# Designing a minibinder against holo-[acyl-carrier-protein] synthase

## The starting design

The target was a holo-[acyl-carrier-protein] synthase from an unclassified gammaproteobacterium, and the binder was a 65-residue miniprotein. All structures and binding effects were computed, not measured.

Target sequence: MIYGVGTDICKLSRIESMKSLDAFAEKILSDNEKKIFSSKDETQKIKFLGLQFAAKEAFVKALGTGFKKPMMPNQISVLRNDEGKPIIEFDESIKSFINDLGIKSSHVSLSDDGGYAVAFVILEA

Starting binder sequence: MKKIFIDLDGEIIEVPNDYPDDMSESDAFYAVREYARKNGLLDLPGGDLIVMLIYLEVLEQRAQQ

Predicted starting complex, target first:
């Protein structure tokens, strides 16, 4: 049963023009995502940040709440499985909140083109 | 009175920085997001990213003591 759907589009030029990509990364990325981020060159960093941010915004739109207590962007990990498929994982601090909403699984799809990153999230109850 | 200036594709947006330095970073994030919602910033294209730009500037201004 679909609990919700969310989408978000991120303009990469706005990320590119930030004063510090590292400051942005520090606030939106989980520890596991920071390991991936640190291995990337500058162009790859901008795209990665756009994809990850769009995915997290799409996720909280699918929840129907946006970012409200207790949800912070760095508590959501958007990782890749062995096949390269994006997957969503949650920090321990928000697992009970997600479970109490009755969400059993989450799905994410990512794409980028033409200077934009897009994410689409489906939540199942 | 502290102020924040955000460059959105050449348009400068001025936002007041009324967030106390002893407010936790997470509480500052939620407060900035609520300000953005009340003032229609979240309804703009890329409004979620605008919130992050404001939030990062709040944190940066705290560090410039």
């Amino acid at each position: 049963m679909i609990y919700g759907v969310g989408t978000d589009i991120c303009k990469l030029s706005r990320i590119e023009s930030m004063k510090s990509l590292d400051a942005f990364a520090e606030k939106i990325l989980s520890d596991n995502e920071k390991k991936i981020f640190s291995s990337k060159d500058e162009t790859q960093k901008i795209k990665f940040l756009g994809l990850q941010f769009a995915a997290k915004e799409a996720f909280v739109k699918a929840l129907g709440t946006g970012f409200k207590k207790p949800m912070m962007p760095n508590q959501i990990s958007v990782l890749r499985n062995d096949e390269g498929k994006p997957i969503i994982e949650f920090d321990e601090s928000i697992k009970s909140f997600i479970n109490d909403l009755g969400i059993k699984s989450s799905h994410v799809s990512l794409s980028d083109d033409g200077g934009y990153a897009v994410a689409f999230v489906i939540l199942e109850a | 009175m502290k102020k924040i200036f955000i460059d959105l594709d050449g348009e400068i947006i001025e936002v007041p920085n009324d967030y106390p330095d002893d407010m936790s970073e997470s509480d500052a994030f939620y407060a900035v997001r609520e300000y953005a919602r009340k003032n229609g910033l979240l309804d703009l294209p890329g409004g979620d990213l605008i919130v992050m730009l404001i939030y990062l500037e709040v944190l940066e201004q705290r560090a410039q003591q």

The binder sat on two helices. Helix 1 laid F29 and Y30 against the target loop around F67 and M72. Helix 2 set L49, M52 and L56 against a hydrophobic patch that included target F24 and F53. Salt bridges reached target K11, R14, K19, K27, E57, K61 and K69.

Each design below was compared with its parent, the best design up to that point. Mutations always refer to the binder.

## Y30W/L53P/Y55W/V58D

Binder Y30 lay against target K68, K69 and M72 and hydrogen-bonded to the M71 backbone. On helix 2, L53 touched target M18, Y55 touched target K27, and V58 had no stable partner. When these mutations were introduced, predicted binding declined sharply.

No reliable binding arrangement emerged. Proline disrupts helices, making L53P a suspect, but the four effects could not be separated.

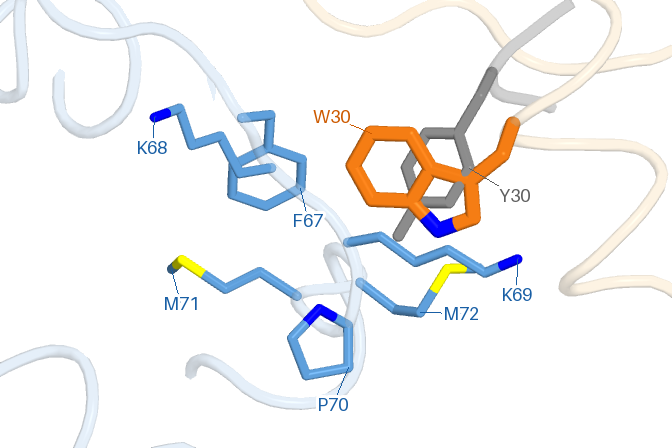
Y30W beside target F67 through M72, with the old side chain gray, the new one orange and target residues blue. Each close-up shows one of several predicted models, with close polar atoms joined by dashes; a bond that most other predictions lack is treated as absent in the text.

## L53K

Binder L53 rested on target M18. Here L53K kept predicted binding about steady, and the parent was retained.

The lysine still touched target M18, while adding contact with R14 and hydrogen bonds to S17 and the R14 backbone. Its hydrocarbon stem probably stood in for leucine.

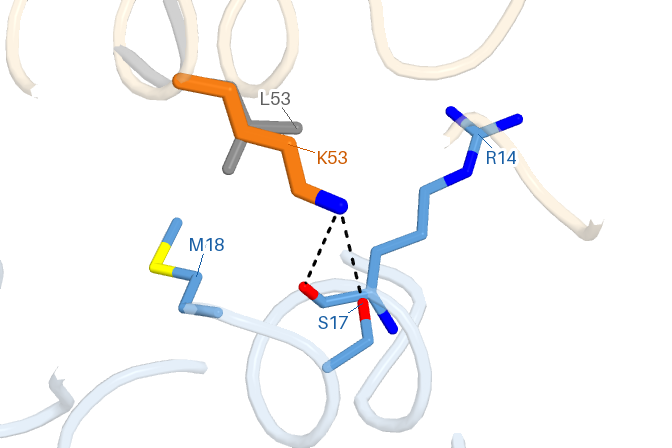
L53K with target R14, S17 and M18.

## S26D

Consider S26D, at a helix 1 position touching target M72. Predicted affinity was raised, and this design became the parent.

Aspartate touched the same methionine, so the contacts did not explain the gain. Negative charge may suit a surface bearing target K27 and K69.

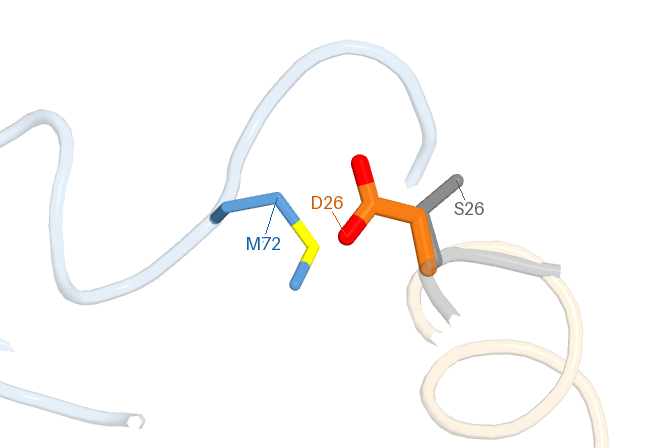
S26D with target M72.

## F29Y/Y30R/Y55F/E60L

Binder F29 nestled against target F67, M72 and P73, with Y30 on the same loop. Binder Y55 touched target K27, and E60 paired with target K19. This variant's predicted affinity decreased greatly.

The binder could not be placed with confidence. Arginine near target K68 and K69 may have been repelled, though the other mutations could also have contributed.

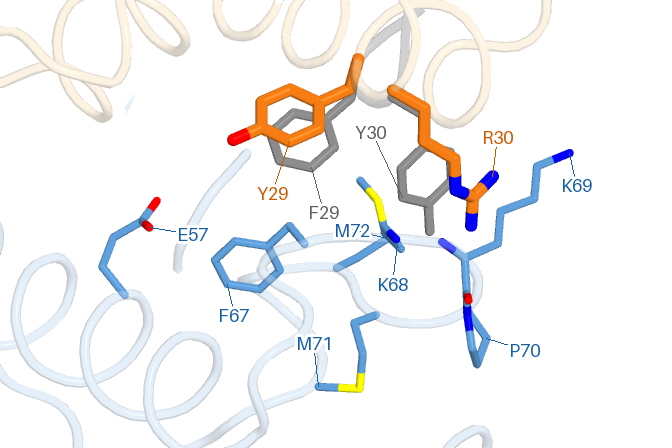
F29Y and Y30R, overlaid on the parent's pose, with target E57 and F67 through M72.

## Y30W/L49I/L59I/E60H

Besides Y30 on the loop and E60 at target K19, this design changed L49, which contacted target C10, I15, F24 and F53, and L59, which touched target K27. The change was predicted to hurt binding severely.

Tryptophan lacked the hydrogen bond to target M71, I59 lost steady contact, and H60 touched target K19 without a salt bridge. Binder I49 traded target F24 for R14 and M18. The losses plausibly added up.

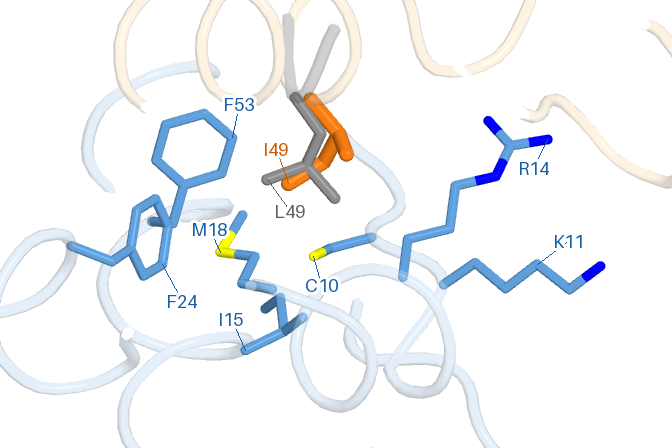
L49I with target C10, K11, R14, I15, M18, F24 and F53.

## L8Q

Binder L8, on strand 1, only grazed target R14. When L8Q was introduced, predicted binding held roughly steady, and the parent stayed.

Glutamine settled against target R14, while small contact gains and losses elsewhere may have offset each other.

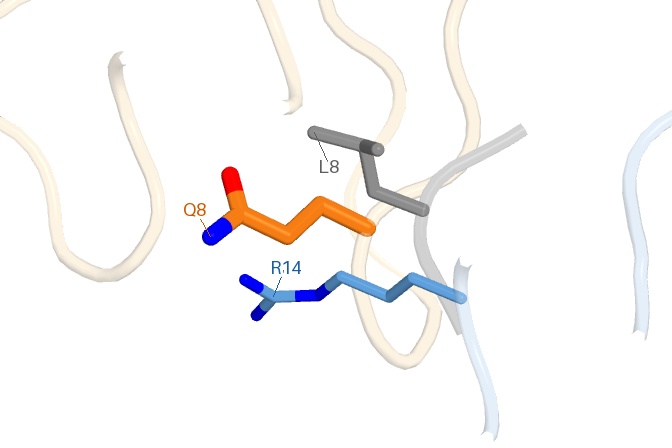
L8Q with target R14.

## D7E/L49I/Y55F/A63K

Binder D7 and A63 had no lasting target contacts. Binder L49 sat in the hydrophobic patch, and Y55 lay on target K27. Here the mutations raised predicted binding, and all four were carried forward.

Binder I49 contacted target M18 and F53, F55 kept target K27, and E7 and K63 had no stable partners. Nearby, binder L8 and D9 now leaned on target R14. No single mutation could be credited, but L49I and Y55F, both seen in poorer combinations, were evidently tolerated.

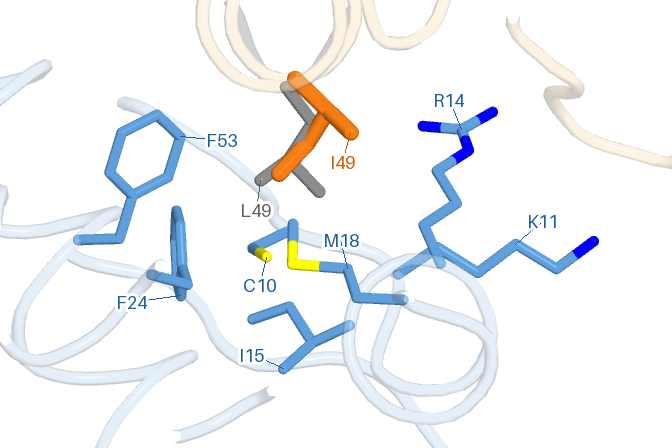
L49I with target C10, K11, R14, I15, M18, F24 and F53.

## L8E

Consider L8E, replacing a leucine that now lay against target R14. Predicted affinity was lowered.

Glutamate formed a salt bridge with target R14, but binder D9 lost its packing there. Since neutral glutamine had been tolerated, a third acid between binder E7 and D9 may have cost more than the new bridge returned.

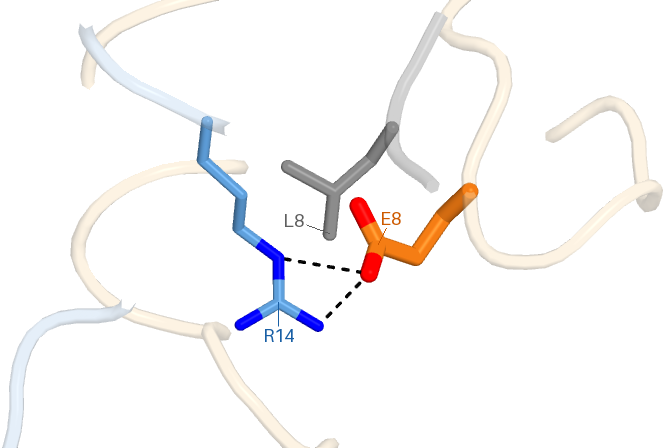
L8E with target R14.

## I49L/E57A

Binder I49 touched target M18 and F53, and binder E57 paired with target K19. The variant's predicted affinity decreased steeply.

Leucine reached target R14, I15, F24 and F53, but alanine made no steady contact. Leucine had served in earlier parents, so the lost salt bridge was the likelier cause.

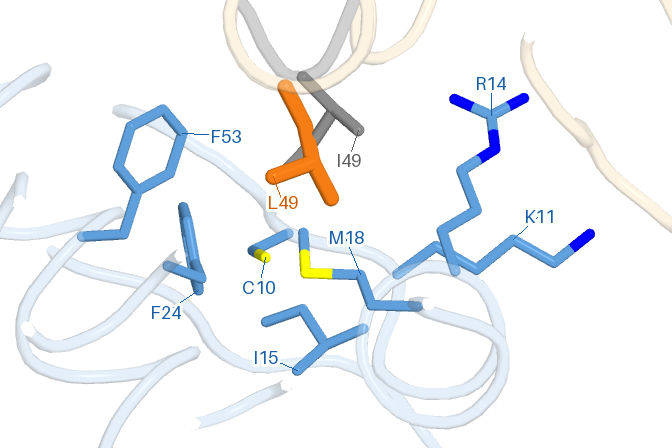
I49L with target C10, K11, R14, I15, M18, F24 and F53.

## E25K/D27Q

Binder E25 formed a salt bridge with target K27, while binder D27 only brushed target K69. This change was predicted to hurt binding badly.

No dependable bound structure was found. Removing two acids and adding a lysine probably worked against this positively charged surface.

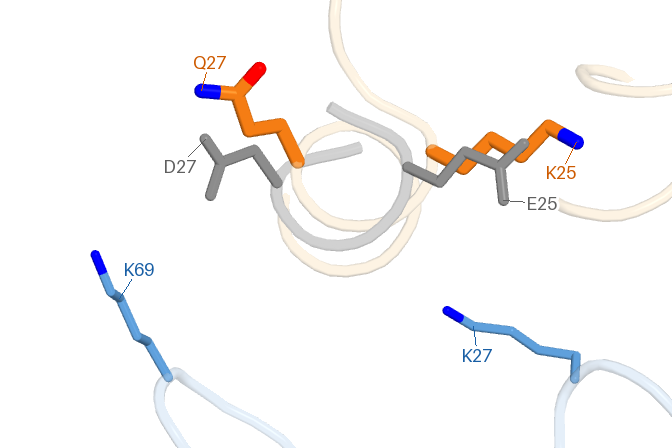
E25K and D27Q with target K27 and K69.

## F29M/E57M

Binder F29 contacted target F67, M72 and P73, and binder E57 bridged to target K19. When both became methionine, predicted binding declined sharply.

Binder M29 kept only target M72, and M57 had no stable partner. A flexible chain apparently covered the loop less well than a ring.

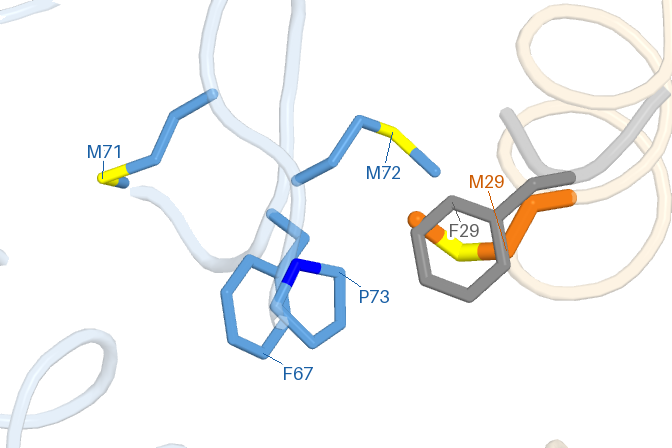
F29M with target F67, M71, M72 and P73.

## E57M

This design altered only binder E57, the partner of target K19. Here E57M lowered predicted binding.

The salt bridge vanished with nothing in its place, supporting a role for the acid. The drop was smaller than with F29M/E57M, implying a further cost from losing binder F29.

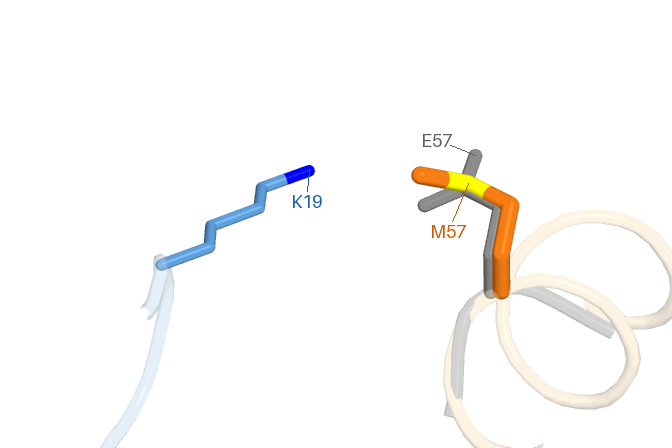
E57M with target K19.

## F5I/L53K

Consider F5I/L53K, where F5 had no steady target contact and L53 touched target M18. Predicted affinity was raised, making this the new parent.

Lysine kept target M18 and hydrogen-bonded to S17, while binder I5 made no lasting contact. L53K alone had been neutral in the starting design, so the gain may have depended on F5I or on the intervening mutations.

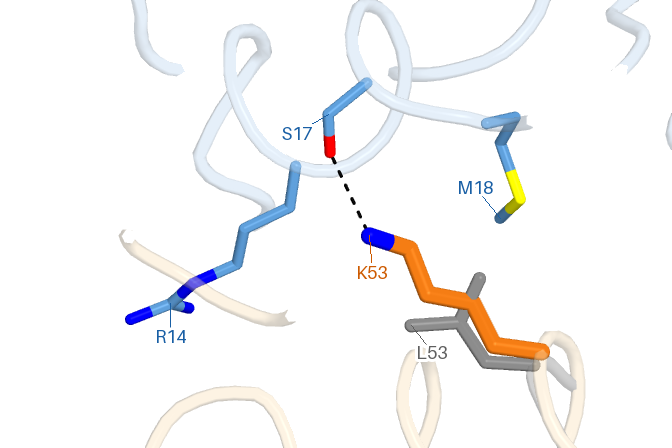
L53K with target R14, S17 and M18.

## L8F/D9E/M52G/L59A

Binder L8 and D9 engaged target R14, M52 lay against target F24, I28 and F53, and L59 touched target K27. The variant's predicted affinity decreased greatly.

Binder F8 and E9 preserved the contacts with target R14, but G52 and A59 scarcely reached the target. Glycine probably left a cavity and loosened helix 2, although its effect was not isolated.

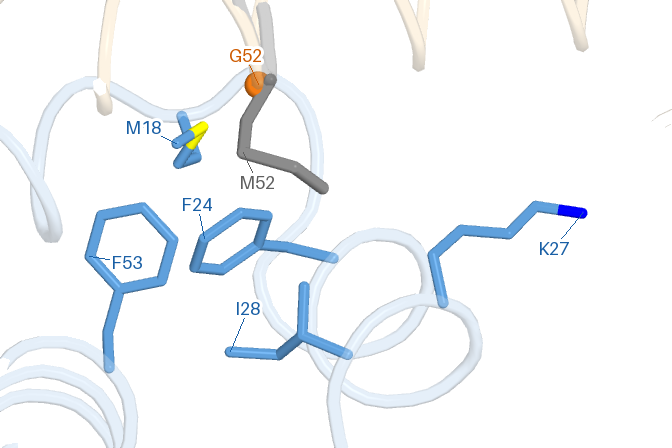
M52G with target M18, F24, K27, I28 and F53.

## D48E/I49L

Binder D48 touched target F53 and E57, close to the like charges of target D8 and E57. Binder I49 contacted target R14, M18 and F53. The change was predicted to hurt binding.

Glutamate hydrogen-bonded to the target F67 backbone, and leucine added target I15 and F24. However, binder R33 lost its salt bridge with target E57, and binder D26 left target M72. The longer acid may have disturbed helix 1.

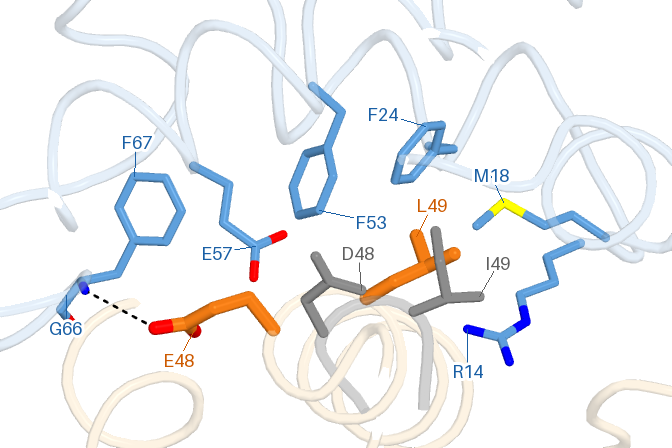
D48E and I49L with target R14, M18, F24, F53, E57, G66 and F67.

## Y30K

Binder Y30 covered target F67, K68, K69 and M72 and hydrogen-bonded to the P70 and M71 backbones. When Y30K was introduced, predicted binding declined drastically.

No trustworthy placement remained. Lysine likely could not reproduce the ring's packing and hydrogen bonding, and it brought positive charge toward two target lysines.

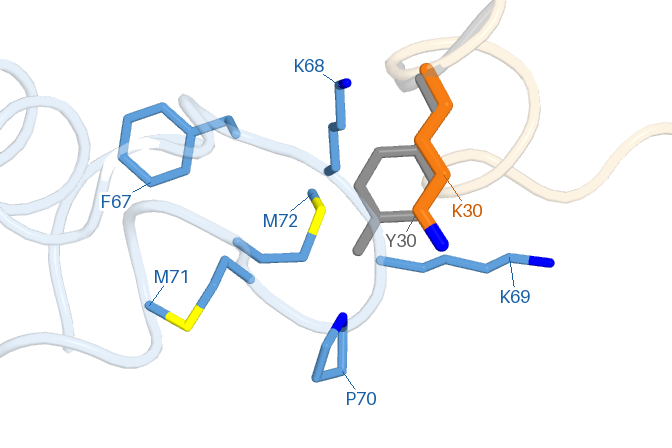
Y30K, overlaid on the parent's pose, with target F67 through M72.

## What this target wants

The best design carried F5I/D7E/S26D/L49I/L53K/Y55F/A63K. It was predicted to bind far better than the start, with a confidently modelled interface in which binder E7 also hydrogen-bonded to target S17.

Final binder sequence: MKKIIIELDGEIIEVPNDYPDDMSEDDAFYAVREYARKNGLLDLPGGDIIVMKIFLEVLEQRKQQ

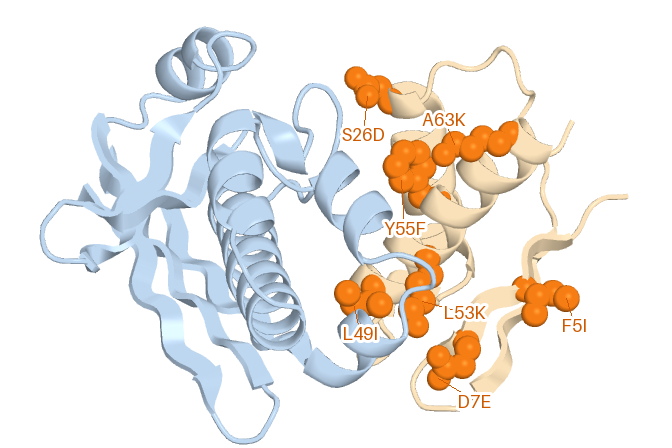
The final complex, with the target pale blue, the binder pale orange and the mutated side chains as orange spheres.

On binder helix 1, the predictions favored F29 and Y30 against the target's F67–P73 loop, with tyrosine supplying both a ring and a hydrogen-bonding hydroxyl. On helix 2, they favored hydrophobic side chains at 49, 52 and 56 over the patch around target F24 and F53, with lysine acceptable at binder position 53.

The favored designs also had acids at binder positions 25, 26 and 57, along with binder D9 facing target R14 and binder R33 facing target E57. The predictions argued against positive charge at binder positions 25 or 30, an acid at 8 and removal of the acid at 57. Less directly, they disfavored proline or glycine within helix 2 and a longer acid at 48.